The target was a DUF1508 domain-containing protein from Alphaproteobacteria.

Target sequence: MDPSHGKRRVLHSLESAERDRCVDIFMRPDGSFGFEAYRKDGEDGRGWYAIGGFEGVRYTSRLEAVAAARANVGWVDWDRHREELQNS

Starting nanobody, numbered sequentially rather than by an antibody scheme: QVQLQESGGGLVQAGGSLRLSCAASGRTSSIYAMGWFRQAPGKEREFVATIFTFLDETYYTDSVKGRFTISRDNAKNTVYLQMNSLKPDDTAVYYCAAAVNLLGTVSGEKVYNYWGQGTQVTVSS

All structures and outcomes were computed, so each verdict rests on a prediction rather than an experiment.

## Variant 1: D56->I and L103->F

Pairing D56->I in CDR2 with L103->F in CDR3 scored far below the starting design, which remained the current lead. Binder I56 gained a backbone hydrogen bond to target Q86, and F103 added target N72 to the leucine's contact with target F54. However, binder N101 lost its backbone hydrogen bond to N72. The larger ring may have disturbed that bond, although the swaps were not separated.

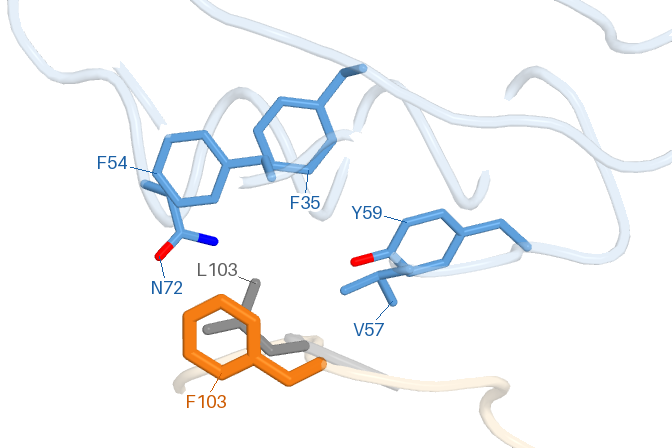
L103->F near target F54, Y59 and N72, with the old side chain in gray, the new one in orange and target residues in blue. Only one of the repeated predictions is pictured each time, with dashes for its possible hydrogen bonds; the text counts only contacts that most of the models share.

## Variant 2: F52->L

The single CDR2 swap F52->L was predicted to strengthen binding and was carried forward. The phenylalanine had rested against target E64 and A67, whereas leucine kept only A67. Elsewhere, binder Y59 gained a hydrogen bond to the E64 backbone, and binder V106 packed against E64. A smaller hydrophobic side chain probably let its neighbors settle more closely onto this target helix.

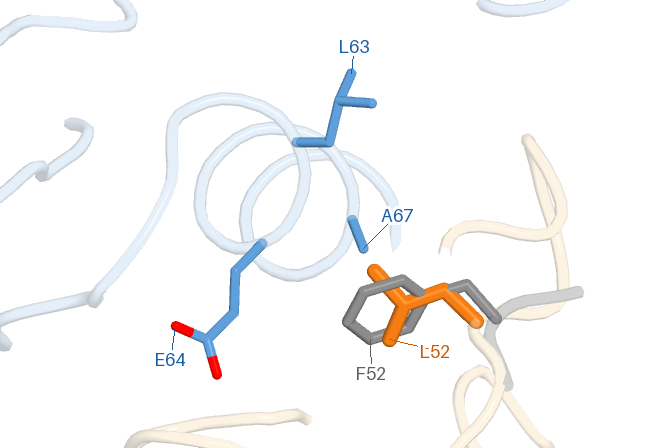
F52->L beside target L63, E64 and A67.

## Variant 3: Y32->W and Y59->R

With Y32->W in CDR1 and Y59->R in CDR2, the modelled interface deteriorated sharply. Tryptophan retained target A71 but lost the tyrosine's contact with R70. Arginine formed a salt bridge with target E64, replacing hydrogen bonds to target S61 and the E64 backbone. The new charge pair apparently could not offset the losses at one or both positions.

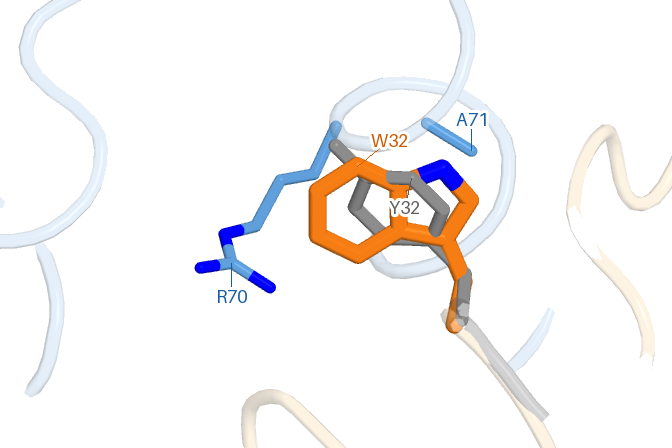
Y32->W beside target R70 and A71.

## Variant 4: L102->F and G104->Y

The CDR3 swaps L102->F and G104->Y were strongly disfavored by the calculation. In the current lead, L102 lay against target A67 and A68 and made a backbone hydrogen bond to target Y59, while G104 only grazed target V57 and Y59. The variant could not be placed reliably, so crowding by the two new rings is only a plausible explanation.

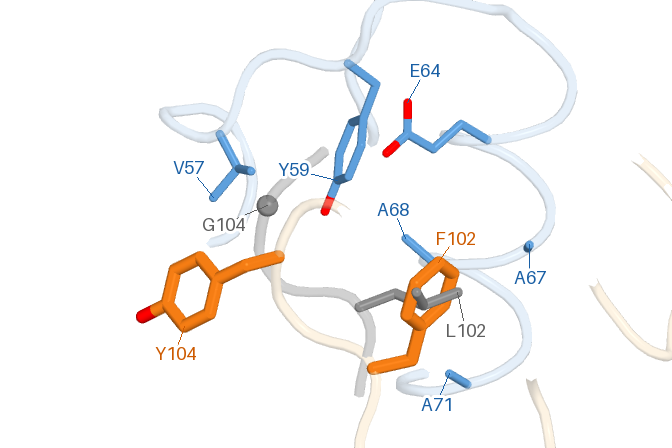
L102->F and G104->Y near target V57, Y59, A67 and A68.

## Variant 5: V106->A

Predicted binding was essentially unchanged by V106->A in CDR3, and the swap was not retained. Alanine gave up the valine's packing against target E64 but preserved the backbone hydrogen bond to it. The valine's two extra methyl groups therefore seemed to contribute little.

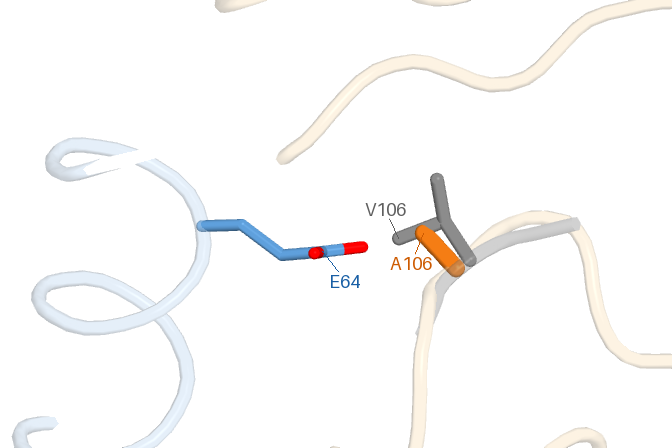
V106->A beside target E64.

## Variant 6: G104->M and T105->Y

Combining G104->M and T105->Y in CDR3 greatly reduced predicted binding. Binder T105 had hydrogen-bonded to target E64, and G104 had skimmed target V57 and Y59. No dependable arrangement emerged for the variant, leaving its contacts unknown. The loop may have run too close to the target to accept larger side chains.

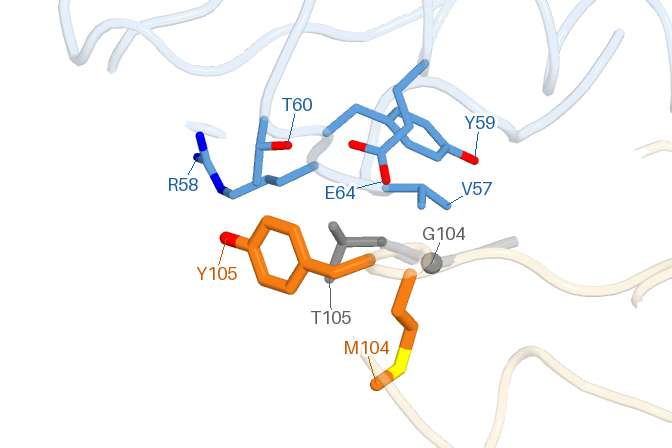
G104->M and T105->Y laid onto the earlier design's pose, near target V57, Y59, T60 and E64.

## Variant 7: L55->I and L103->V

The variant carrying L55->I in CDR2 and L103->V in CDR3 scored below the current lead. Isoleucine kept target L85 and Q86 and exchanged R82 for L63 and V66, while binder D56 gained a backbone hydrogen bond to Q86. The shorter V103 lost target F54 and only brushed V57, Y59 and N72. Lost packing at target F54 or R82 may have outweighed the gains, even though both swaps conserved hydrophobic character.

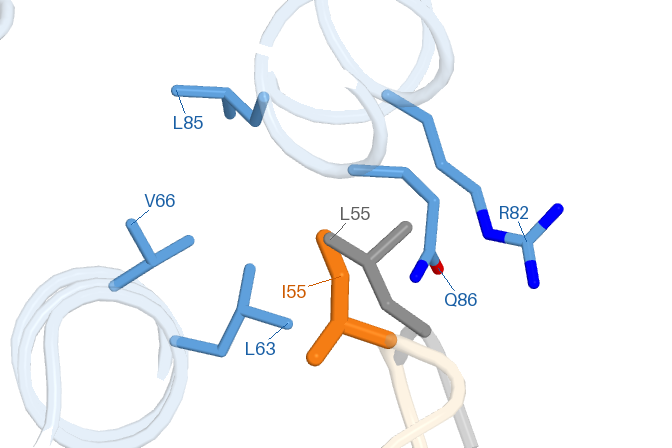
L55->I among target L63, V66, R82, L85 and Q86.

## Variant 8: Y32->L and L103->F

Y32->L in CDR1 together with L103->F in CDR3 was predicted to weaken binding severely. Binder Y32 had contacted target R70 and A71, and L103 had contacted target F54, but the new complex was too uncertain to interpret. The shared swap with variant 1 cast suspicion on phenylalanine at 103 without isolating its effect.

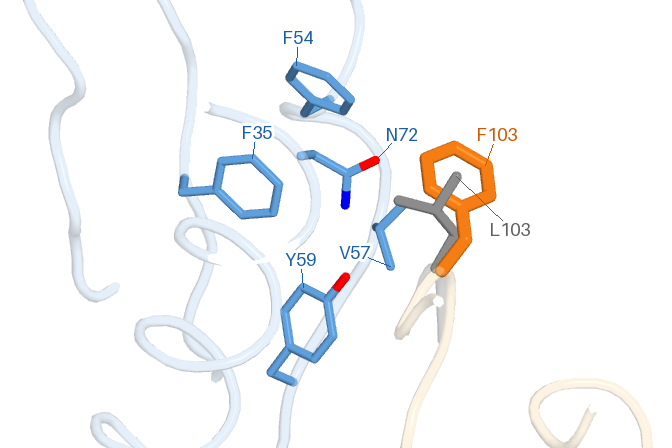
L103->F among target F35, F54, V57, Y59 and N72.

## Variant 9: G104->T

On its own, G104->T in CDR3 scored far below the current lead. Threonine, like glycine, made only marginal contact with target V57 and Y59, but the backbone hydrogen bond from binder N101 to target N72 disappeared. Glycine permits backbone conformations that a branched residue resists, so its role was probably to shape the loop. Losing it could also have accounted for variants 4 and 6.

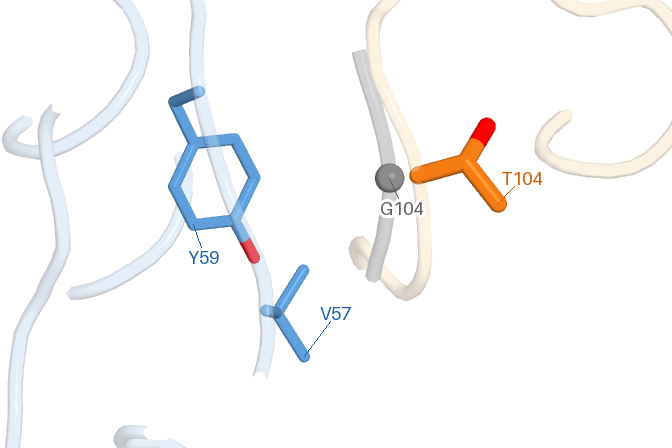
G104->T beside target V57 and Y59.

## Variant 10: L102->M and T105->E

The CDR3 pair L102->M and T105->E scored about level with the current lead and was not adopted. Methionine reproduced the leucine's packing on target A67 and A68 and its backbone hydrogen bond to target Y59, as suits a flexible hydrophobic residue of similar size. Glutamate lost the threonine's hydrogen bond to target E64 and leaned on T60 instead. New packing of binder L52 on target L63 and binder Y59 on target S61 may have compensated.

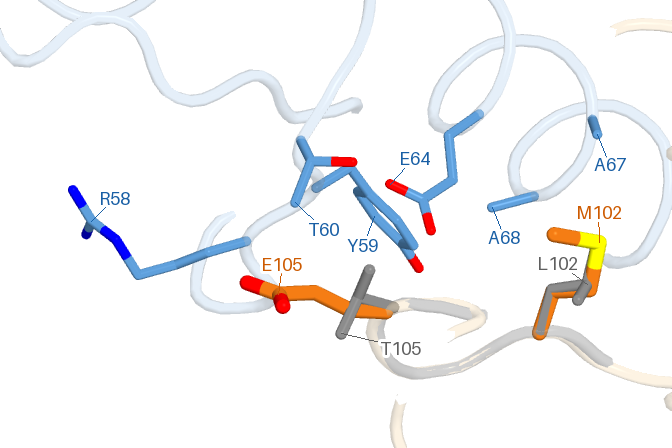
L102->M and T105->E near target Y59, T60, E64, A67 and A68.

## Variant 11: E57->N and Y59->G

The CDR2 swaps E57->N and Y59->G left predicted binding about the same, and neither was kept. Asparagine contacted target L63 as glutamate had, whereas glycine lost the tyrosine's hydrogen bonds to target S61 and the E64 backbone. Binder L52 and L55 picked up target L63, and the contact with target V66 passed from binder F54 to L55. The tyrosine's bonds appeared either dispensable or balanced by this repacking.

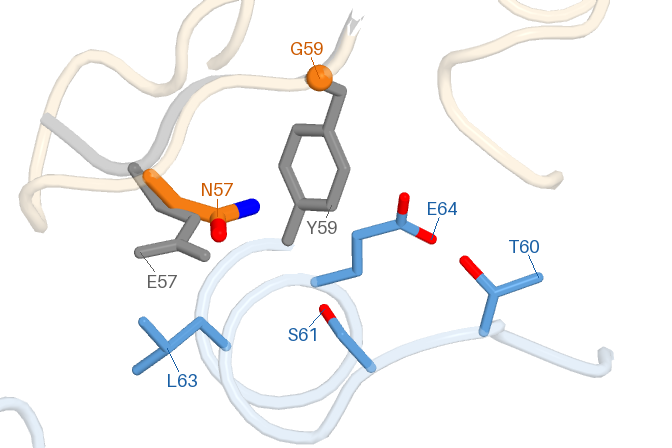
E57->N and Y59->G near target T60, S61, L63 and E64.

## Variant 12: T105->V and V106->A

The calculation neither favored nor disfavored T105->V with V106->A in CDR3, so the current lead stood. Lacking a hydroxyl, V105 lost the hydrogen bond to target E64, while A106 kept only its backbone bond to that residue. Binder E57 gained a hydrogen bond to target S61, and binder Y59 packed against target E64. As in variant 10, the threonine's bond seemed replaceable.

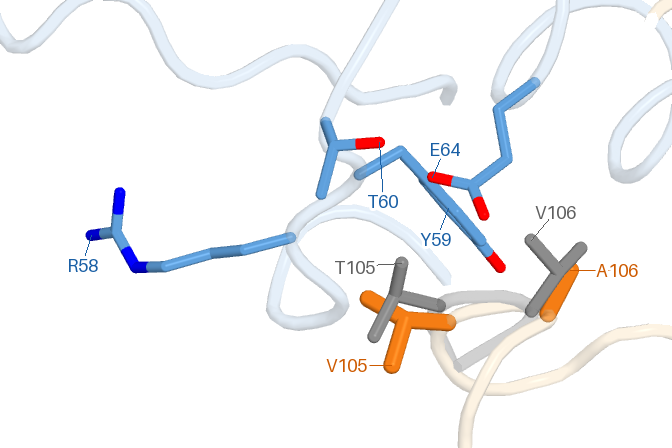
T105->V and V106->A near target R58, Y59, T60 and E64.

## Variant 13: L55->Q and E57->Q

Predicted binding was reduced by L55->Q and E57->Q in CDR2. Binder Q57 preserved the contact with target L63, but Q55 reached only target Q86, where leucine had also covered R82 and L85. A flexible amide was probably a poorer match for this helical surface, although an effect of removing the charge at 57 could not be excluded.

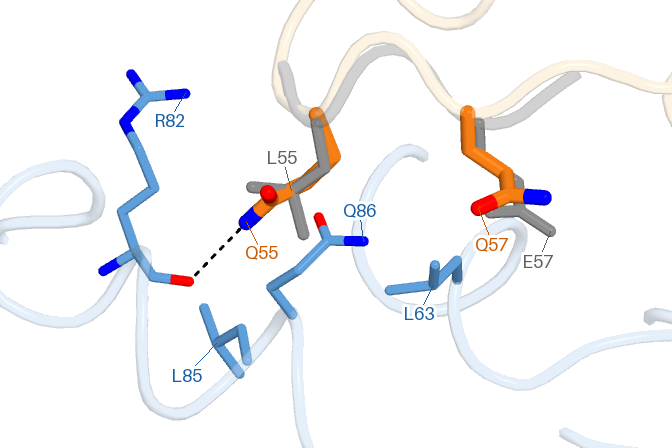
L55->Q and E57->Q near target L63, R82, L85 and Q86.

## Variant 14: L55->F and V106->Y

With L55->F in CDR2 and V106->Y in CDR3, the modelled interface improved, and both swaps entered the current lead. Phenylalanine retained target R82, L85 and Q86 and extended to L63. Tyrosine kept the packing and backbone hydrogen bond at target E64 and added T60. Binder L52 also regained E64, while binder F54 lost target L85 and binder Y59 lost its bond to the E64 backbone. Broader coverage by one or both rings likely outweighed these losses.

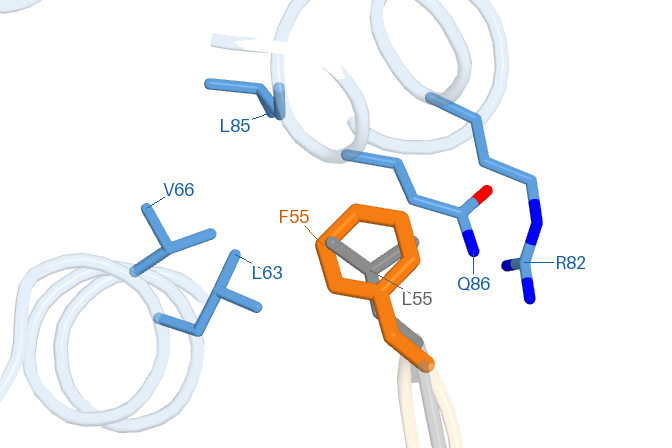
L55->F among target L63, V66, R82, L85 and Q86.

## Variant 15: Y32->N and F55->H

Y32->N in CDR1 with F55->H in CDR2 scored above the current lead and replaced it. Asparagine stayed against target A71 and hydrogen-bonded to R70, where tyrosine had only packed. Histidine gave up packing on target L63 and R82 but kept L85 and Q86 and hydrogen-bonded to the R82 backbone. Binder N101 also gained a further hydrogen bond to target N72. These polar contacts plausibly explained the joint gain. Unlike glutamine at 55, histidine offered a flat ring for packing along with its polarity.

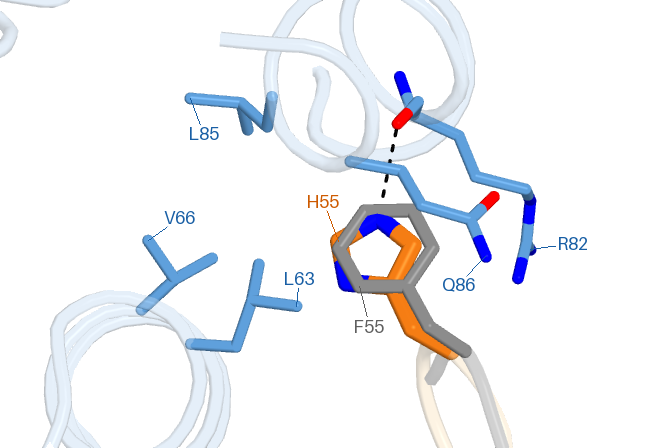
F55->H among target L63, V66, R82, L85 and Q86.

## Variant 16: T53->Y and G104->K

The calculation heavily disfavored T53->Y in CDR2 combined with G104->K in CDR3. Binder T53 had scarcely met target R70, and G104 had only glancing contacts with target V57, Y59 and E64. The variant yielded no trustworthy geometry. Given variant 9, removing the glycine may have been enough, leaving the effect of Y53 unresolved.

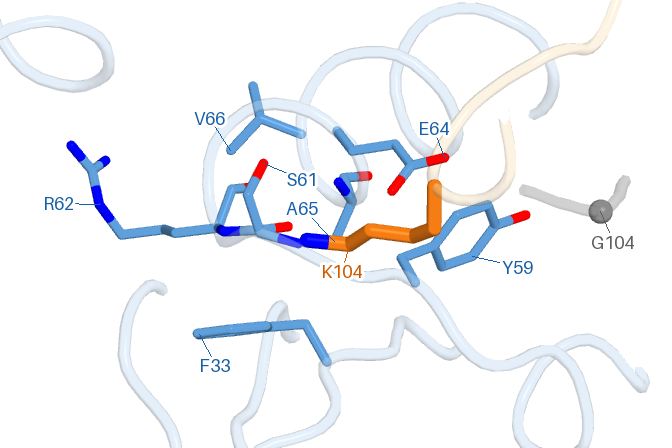
G104->K laid onto the earlier design's pose, near target Y59, S61, E64 and A65.

## Variant 17: L102->G and L103->F

L102->G and L103->F in CDR3 were predicted to weaken binding greatly. Binder L102 had covered target A67 and A68, and L103 had lain against target F54 and N72. The variant's placement was too uncertain to assign new contacts. Removing one hydrophobic side chain while enlarging its neighbor may have spoiled the loop's fit.

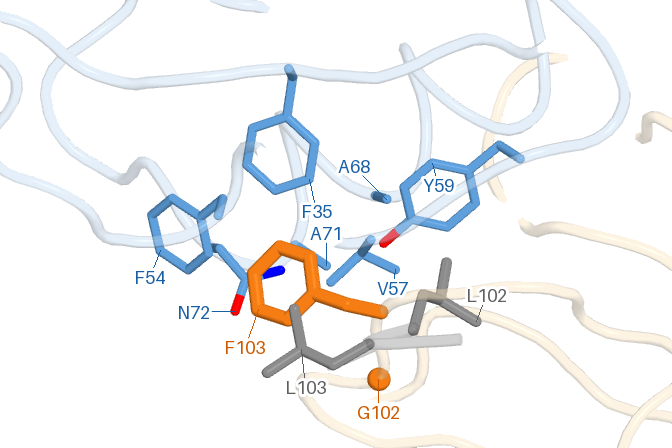
L102->G and L103->F laid onto the earlier design's pose, near target F54, Y59, A68 and N72.

## Final design and target preferences

Variant 15 was the best design overall and scored far above the start in predicted binding. It carried Y32->N, F52->L, L55->H (by way of phenylalanine) and V106->Y, and its interface was modelled with confidence.

Final sequence: QVQLQESGGGLVQAGGSLRLSCAASGRTSSINAMGWFRQAPGKEREFVATILTFHDETYYTDSVKGRFTISRDNAKNTVYLQMNSLKPDDTAVYYCAAAVNLLGTYSGEKVYNYWGQGTQVTVSS

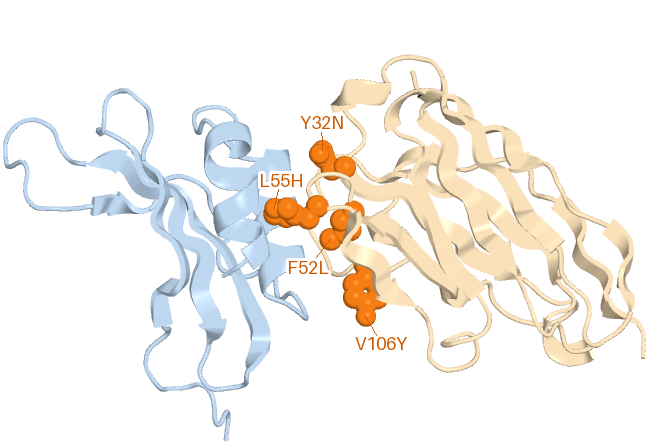
The final complex, with the target in pale blue, the binder in pale orange and side chains that differ from the start as orange spheres.

The predictions favored a binder that covered the target helix spanning L63 to N72 with moderately sized hydrophobic residues and added hydrogen bonds around them. Leucine was preferred to phenylalanine at binder position 52, against target E64 and A67. Binder F54, which was never varied, bridged target V66, R70, W78 and R82. In paired swaps, the calculation favored a ring at binder 55 against target L85 and Q86, ultimately histidine with its bond to the R82 backbone. The same qualified support applied to asparagine at binder 32 facing target R70, and to tyrosine at 106 over target T60 and E64.

In CDR3, the favored designs preserved backbone hydrogen bonds from binder positions 101, 102 and 106 to target N72, Y59 and E64, respectively. They kept leucine at 102, where methionine also appeared tolerated, leucine at 103 against target F54, and glycine at 104. Binder positions 57, 59 and 105 accepted some changes without a net predicted cost.

The predictions argued most clearly against replacing binder G104, since every variant that did so scored far below the current lead. Phenylalanine or valine at 103, phenylalanine or glycine at 102, isoleucine or glutamine at 55, and tryptophan or leucine at 32 also appeared only in disfavored variants, although each was accompanied by a second swap.